Engineer: The target is an esterase from Acidianus: MEINQVENILKDNEYLFSFLDIKILKIENGYCEIMIPFKKEFTRLGNILHGGIIMTLLDYAGAMAVLSINKRRNQVTQELKINFLEPMKDGPFYSKGEVIKSNDDVAIVSIEFYDSKGKLGAKALGTWYMK

The starting binder is a nanobody: QVQLQESGGGLVQPGGSLRLSCAASGRIADDYRASWFRQAPGKEREFVATAYFPRGIIFYADSVQGRFTVSRDNAKNTVYLQMNSLKPEDTAVYYCAISFLRRLSSNKLYWGQGTQVTVSS

Predicted complex (target, then binder):
Amino acid sequence: MEINQVENILKDNEYLFSFLDIKILKIENGYCEIMIPFKKEFTRLGNILHGGIIMTLLDYAGAMAVLSINKRRNQVTQELKINFLEPMKDGPFYSKGEVIKSNDDVAIVSIEFYDSKGKLGAKALGTWYMK
Amino acid sequence: QVQLQESGGGLVQPGGSLRLSCAASGRIADDYRASWFRQAPGKEREFVATAYFPRGIIFYADSVQGRFTVSRDNAKNTVYLQMNSLKPEDTAVYYCAISFLRRLSSNKLYWGQGTQVTVSS
Repeated sequence: MEINQVENILKDNEYLFSFLDIKILKIENGYCEIMIPFKKEFTRLGNILHGGIIMTLLDYAGAMAVLSINKRRNQVTQELKINFLEPMKDGPFYSKGEVIKSNDDVAIVSIEFYDSKGKLGAKALGTWYMK
Repeated sequence: QVQLQESGGGLVQPGGSLRLSCAASGRIADDYRASWFRQAPGKEREFVATAYFPRGIIFYADSVQGRFTVSRDNAKNTVYLQMNSLKPEDTAVYYCAISFLRRLSSNKLYWGQGTQVTVSS
């Protein structure tokens, strides 16, 4: 899978991807790692990264991990359960997604979110439907 | 196990330049994140730049964008931070850090010992 092709498709079709300034570091074999910068517009009250931004990155990381193994035409997030563990304030930030189980129709993904110093800020378990 | 050693720090006048080196010893993976942080007296360690190899994606803090450049010499297992147009505000101990792009539960950062940069007339 060519990262540049995925990035170009997302930049051309998803304003959210460009707004978040997402960089894709790795996509292969059910694994994805992505990053975003710290920006003031991503913060909540108290000048820490907004939980909504974290949730969005977890969904993107999970989706790209699934994309790397999906043999169907499409995919959709079915469920994403997230635990927020630590406030995130030291950018840039990283999300890692790994498919832990899949068949032809469903993928289960474990996803983590980290700050620049390696602090784990969130952990998620998600389900993607492939169709 | 990876050990890191920074070098190239020193005293420089405002407007000057320095090149910092971060030499890695031990085994390193083909894909890794190399980062530079700095810590001024009385302040917390702050992000300066990060680079992802082999893709070469580089990200800079706003305060150094356009003045600092990250590069590497893969044959020497060394990452560089070229610092141009230095300001007194850049005075700090500079640290390099490496982490590997690994599957989950593998999130360790390996830190160097730091090198002092002082920008003063």

Where does it sit?

Analyst: On the target's strands around L25, E33, Y94 and K96, with neighbouring loops and the helix carrying E7. Numbering is sequential along each chain, not by an antibody scheme. Structures and effects alike come from computed comparisons, not measurements. Every replacement is made in the binder, on the best design so far, the template.

Engineer: Say whether L101I in CDR3 raises binding.

Analyst: It doesn't; predicted binding is flat. Isoleucine keeps leucine's contact with target L25 and adds K26 and E33, but binder R103 leaves target Y31. The template stays.

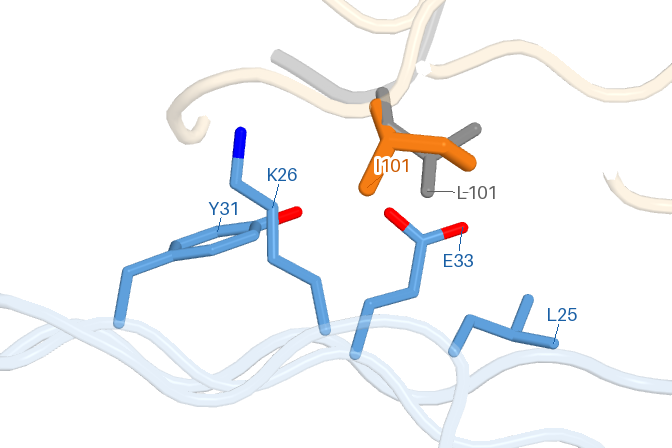
L101I near target L25, K26, Y31 and E33, with the old side chain gray, the new orange and target residues blue. Dashes in these pictures mark polar contacts in a single prediction; the description keeps to bonds found in a majority of the models.

Engineer: Does Y52W+I57Q+R102I+N107Q compromise binding?

Analyst: Yes, in the prediction. The pose shifts. In CDR2, W52 trades target M35 for K26 and E33, and Q57 leaves K23 for I3 and N4. Position 102's backbone hydrogen bond moves from target Y31 to K96, while Q107 adds one to Y114. No single replacement can be blamed, and none is kept.

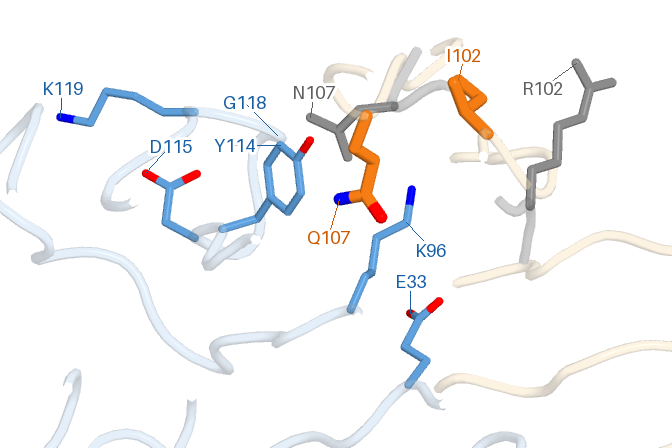
N107Q and R102I near target E33, K96 and Y114.

Engineer: What happens to binding in the D31S variant?

Analyst: It likely goes up. This CDR1 position gives up its salt bridge with target K26, while binder R33 gains contact with L25. Perhaps the exposed charge pair barely repays the cost of shedding water. This becomes the template.

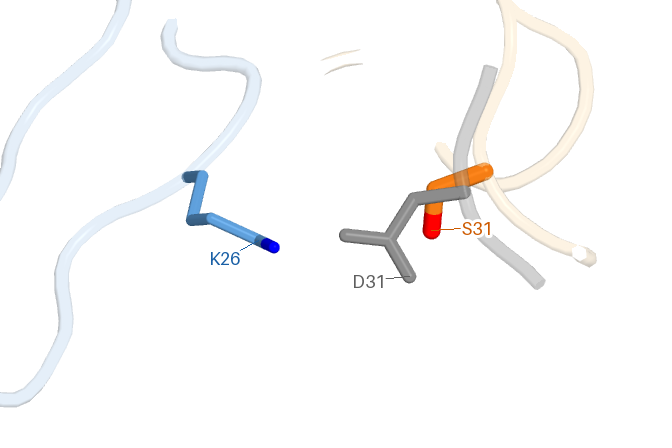
D31S near target K26.

Engineer: Would S99R+L101I+R102G+S105I disrupt binding?

Analyst: No, it enhances predicted binding. S99 had no lasting contact; R99 hydrogen-bonds to target Y94 and forms a salt bridge with E33, despite the positive K96 nearby. Binder R33 lets go of those same partners. I101 moves from target L25 toward K26, G102 loses backbone bonds to Y31 and K96, and I105 exchanges bonds to E112 for one to K96. Credit can't be divided, and all four carry forward.

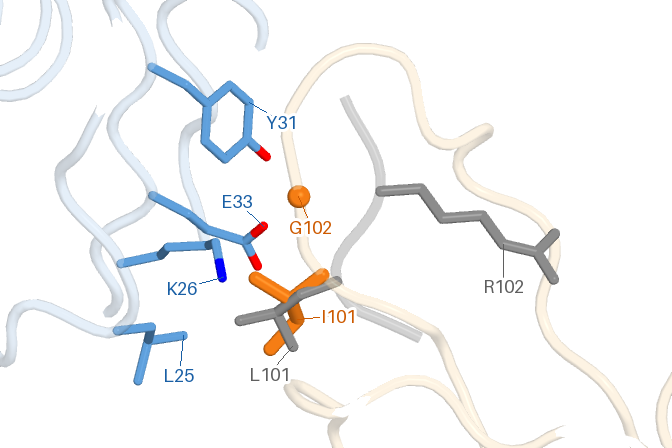
L101I and R102G near target L25, K26, Y31 and E33.

Engineer: If Y52F+R103N+S106T+L109R were built, would it beat the template?

Analyst: Probably not; it is predicted to fall far short, with no reliable placement on the target. In the template, Y52 rests on target L25 and M35, S106 grazes K96, and L109 lies against K117. R103 pairs with target E98 and bonds to the backbone of N29, G30 and V99. Short, neutral asparagine could hardly do that, though it is only one suspect.

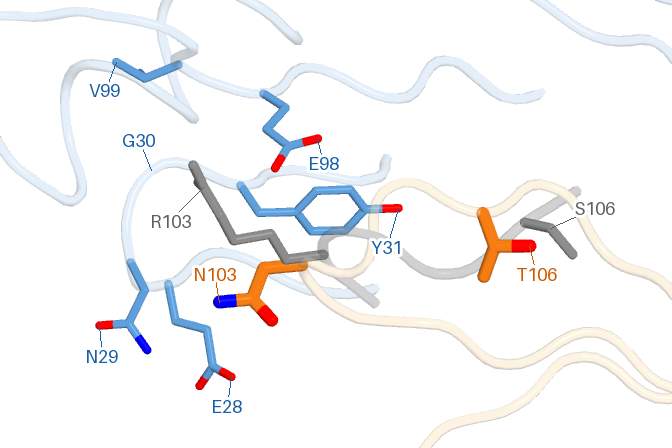
R103N and S106T near target N29, G30, Y31, E98 and V99.

Engineer: Does G102A strengthen the binder's hold?

Analyst: No, predicted binding gets much weaker. Both residues only brush target K26 and Y31, so contacts don't explain it. This version of CDR3 may need a backbone shape that glycine adopts more easily.

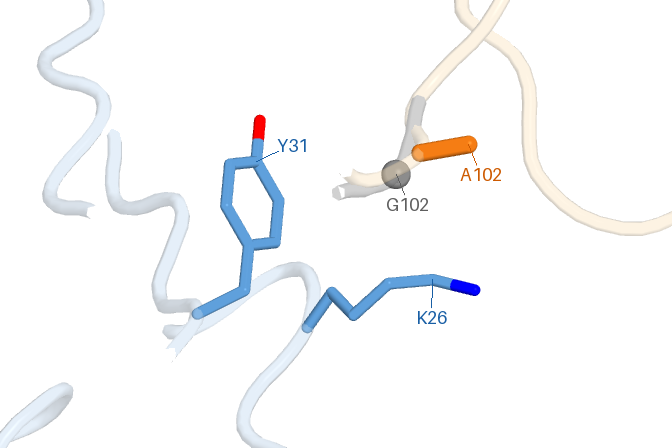
G102A near target K26 and Y31.

Engineer: Say whether S31T+F59Y+G102Y+L104F raises binding.

Analyst: It doesn't; it lowers predicted binding sharply. T31 loses a hydrogen bond that S31 makes to target K26 in this template. Y59 trades target P92 for K23 and M35, F104 settles against E98, and Y102 gains nothing. Losing the glycine may contribute, but isn't isolated here.

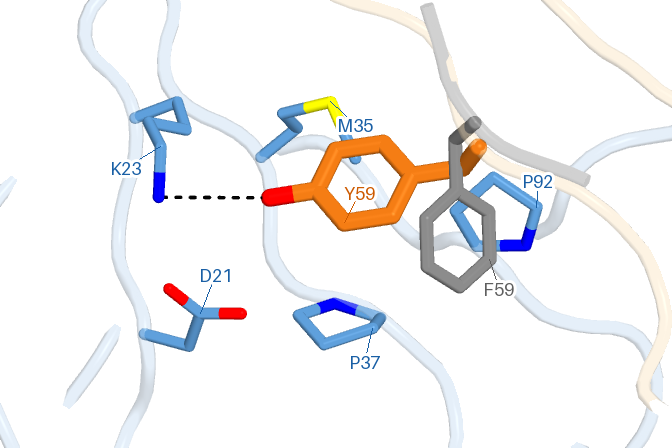
F59Y near target K23, M35, P37 and P92.

Engineer: Does R33L in CDR1 compromise binding?

Analyst: No, it's a predicted improvement. Arginine was hydrogen-bonding to the backbone of target S116; leucine instead lies against M35, which binder Y52 leaves. Binder I57 and I101 gain target L25, and F59 gains I36. With R99 serving target E33, a nonpolar side chain seems to suit this spot better. This is the new template.

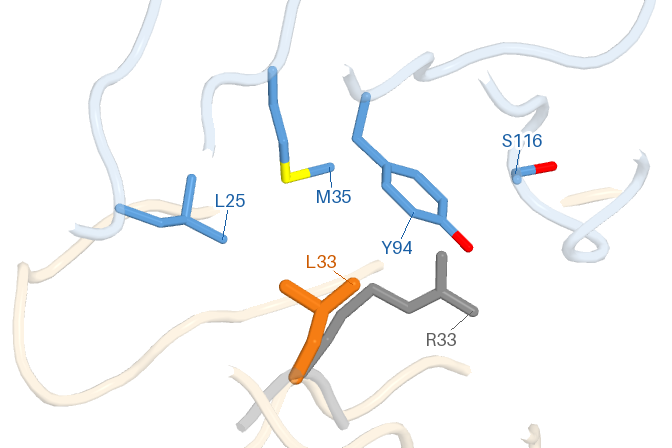
R33L near target L25, M35, Y94 and S116.

Engineer: What happens to binding with L104G?

Analyst: It likely stays put. Leucine hardly reaches target E98, so removing the side chain seems to cost little.

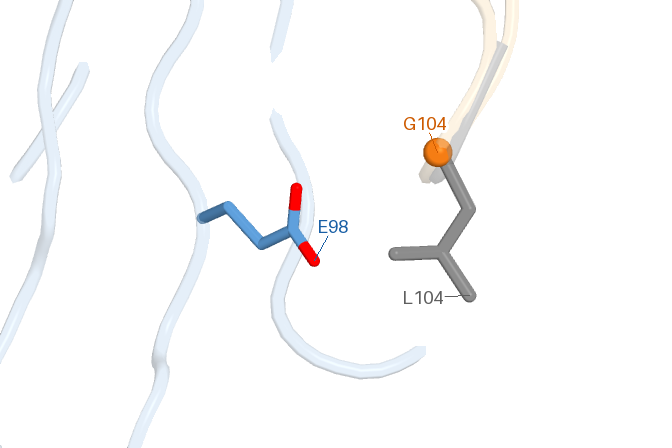
L104G near target E98.

Engineer: Would L104F disrupt binding?

Analyst: No, predicted binding looks undisturbed. The ring rests on target E98 and binder R103 gains G30, without benefit. Position 104 appears indifferent to size, and the template keeps leucine.

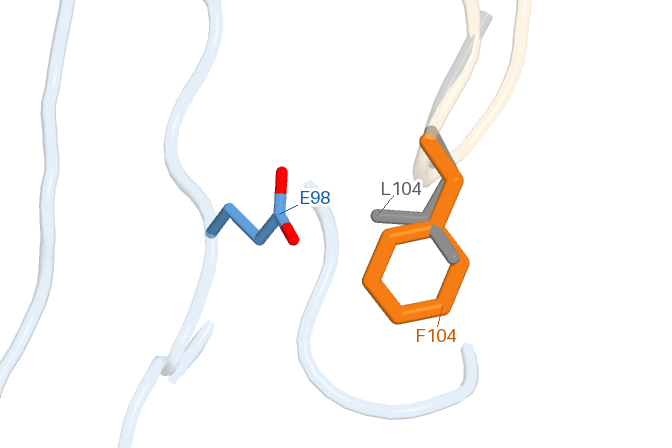
L104F near target E98.

Engineer: Would I57Y+R99E+G102M+I105Y beat the template?

Analyst: Probably not; the prediction is far poorer. Y57 adds hydrogen bonds to target E7 and I24, M102 gains a backbone bond to K96, and Y105 finds no stable partner. E99 keeps target Y94 but loses the salt bridge with E33. Charge reversal and the lost glycine are both plausible causes.

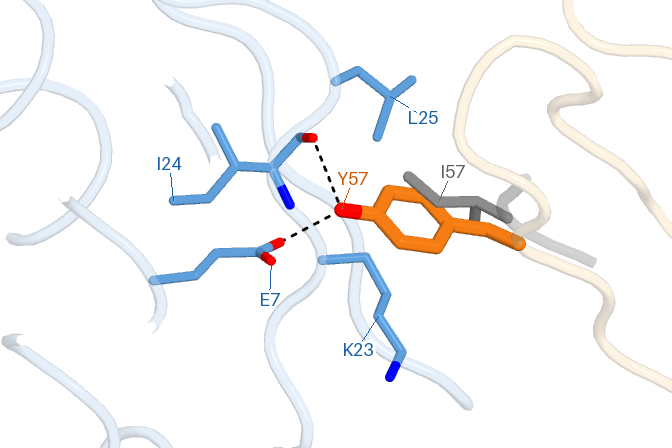
I57Y near target E7, K23, I24 and L25.

Engineer: Does N107G strengthen the hold?

Analyst: No, predicted binding stays roughly where it was. Asparagine hydrogen-bonds to target Y94, K96 and G118 and touches Y114. Glycine gives up those bonds, and binder R99 loses its bond to Y94. R99 also no longer sits close to target K96, so relieved repulsion may compensate. N107 stays.

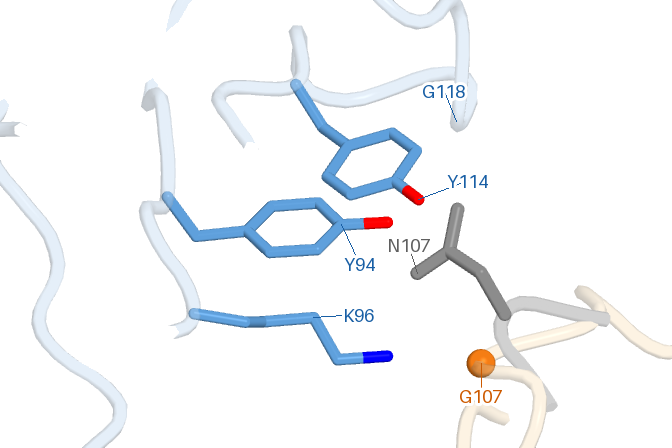
N107G near target Y94, K96, Y114 and G118.

Engineer: Say whether R55F in CDR2 raises binding.

Analyst: It doesn't; it lowers predicted binding. Phenylalanine keeps the contact with target I3 and L25, but cannot make arginine's salt bridge with E7 or its hydrogen bonds to N4 and the I24 backbone. The charged tip apparently matters here.

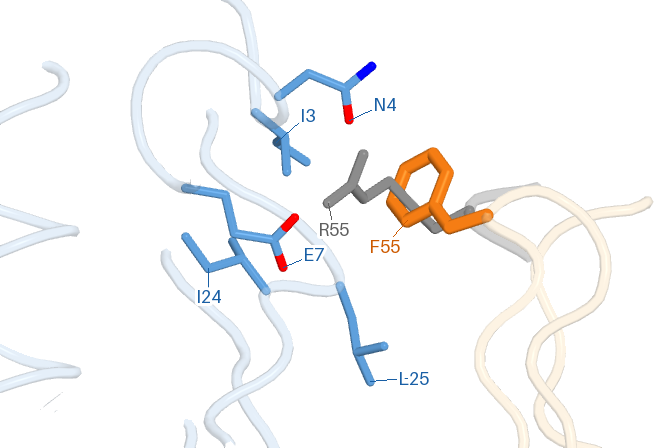
R55F near target I3, N4, E7, I24 and L25.

Engineer: Does R55L+I57W+R99L+N107Q compromise binding?

Analyst: Yes, severely, as modelled. L55 keeps only target L25, and L99 loses the salt bridge with E33 while leaning on Y94, K117 and G118. W57 adds a bond to target I24 and Q107 one to Y114. Those gains probably cannot offset losing both arginines.

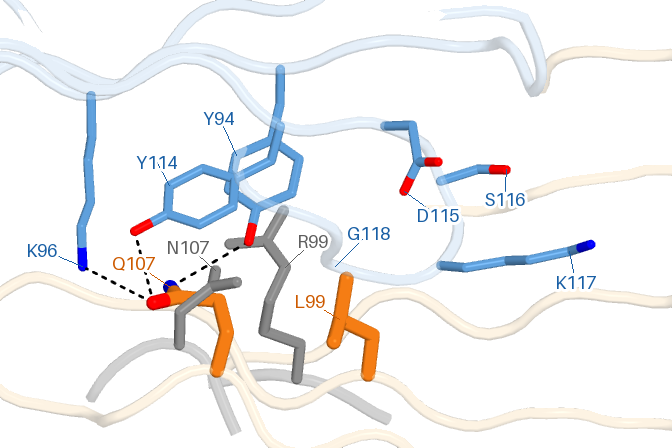
N107Q and R99L near target Y94, K96, Y114, K117 and G118.

Engineer: What happens to binding with R99S+G102R+L104P+I105S?

Analyst: It likely goes down. Three replacements restore starting residues. S99 loses target E33 and Y94, R102 and P104 merely skim Y31 and E98, and S105 regains a bond to E112. That fits a role for R99 or G102 without separating them.

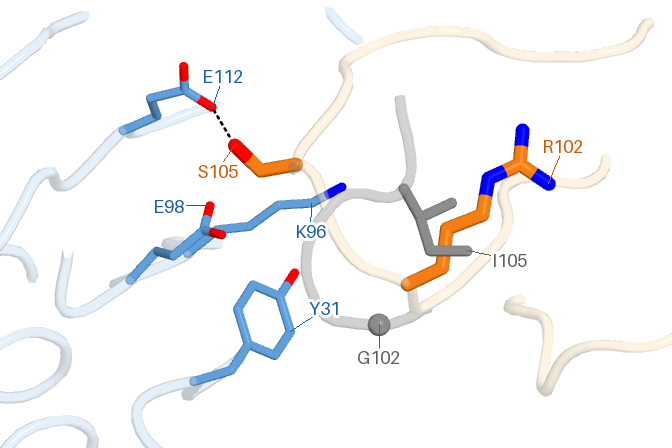
I105S and G102R near target Y31, K96, E98 and E112, with the old binder laid onto the new pose.

Engineer: Would I105L disrupt binding?

Analyst: No, predicted binding is about unchanged. Both side chains scarcely meet target K96, so their branching seems unimportant. The template stays.

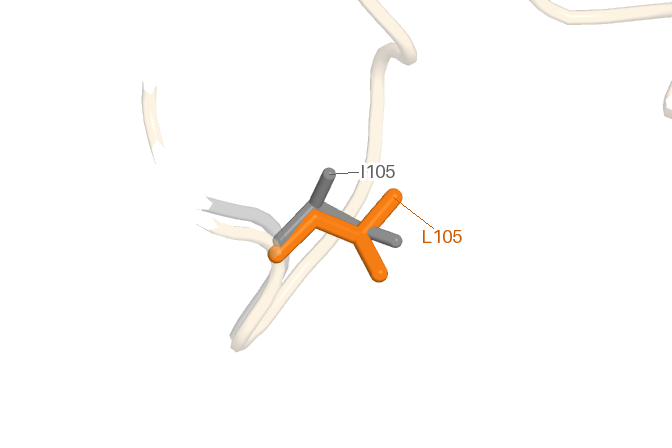
I105L, with no target residue close enough to be drawn.

Engineer: Which design is best overall?

Analyst: The one carrying D31S+R33L+S99R+L101I+R102G+S105I, predicted to bind far better than the start, with a confidently modelled interface: QVQLQESGGGLVQPGGSLRLSCAASGRIADSYLASWFRQAPGKEREFVATAYFPRGIIFYADSVQGRFTVSRDNAKNTVYLQMNSLKPEDTAVYYCAIRFIGRLISNKLYWGQGTQVTVSS

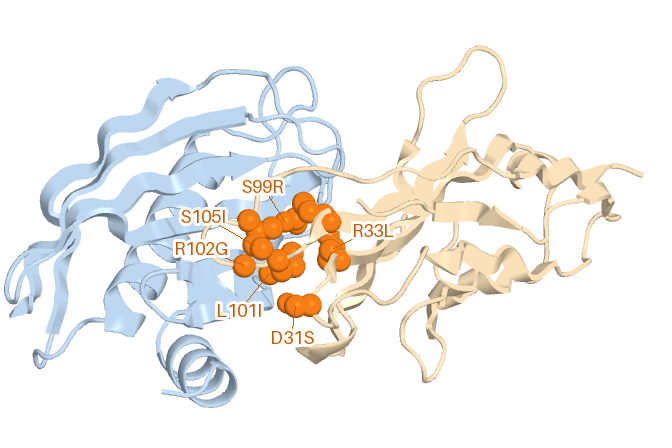
The final complex, target pale blue and binder pale orange, with side chains that differ from the start as orange spheres.

Engineer: What does this target want from a binder?

Analyst: The predictions favor nonpolar contact flanked by arginines. Binder L33, Y52, I57, F59 and I101 cover the target patch around L25, M35 and P37, while framework F37, R45 and F47 meet S116, K117 and P92. Binder R55, R99 and R103 pair with target E7, E33 and E98, and each also donates hydrogen bonds. Only R55 is tested alone; the other two rest on combined replacements.

The predictions also favor serine over aspartate at binder position 31 and glycine at 102, while 104, 105 and 107 tolerate the single replacements tried. They argue against removing those arginines, adding even a methyl group at 102, or treating an extra contact as a sure gain.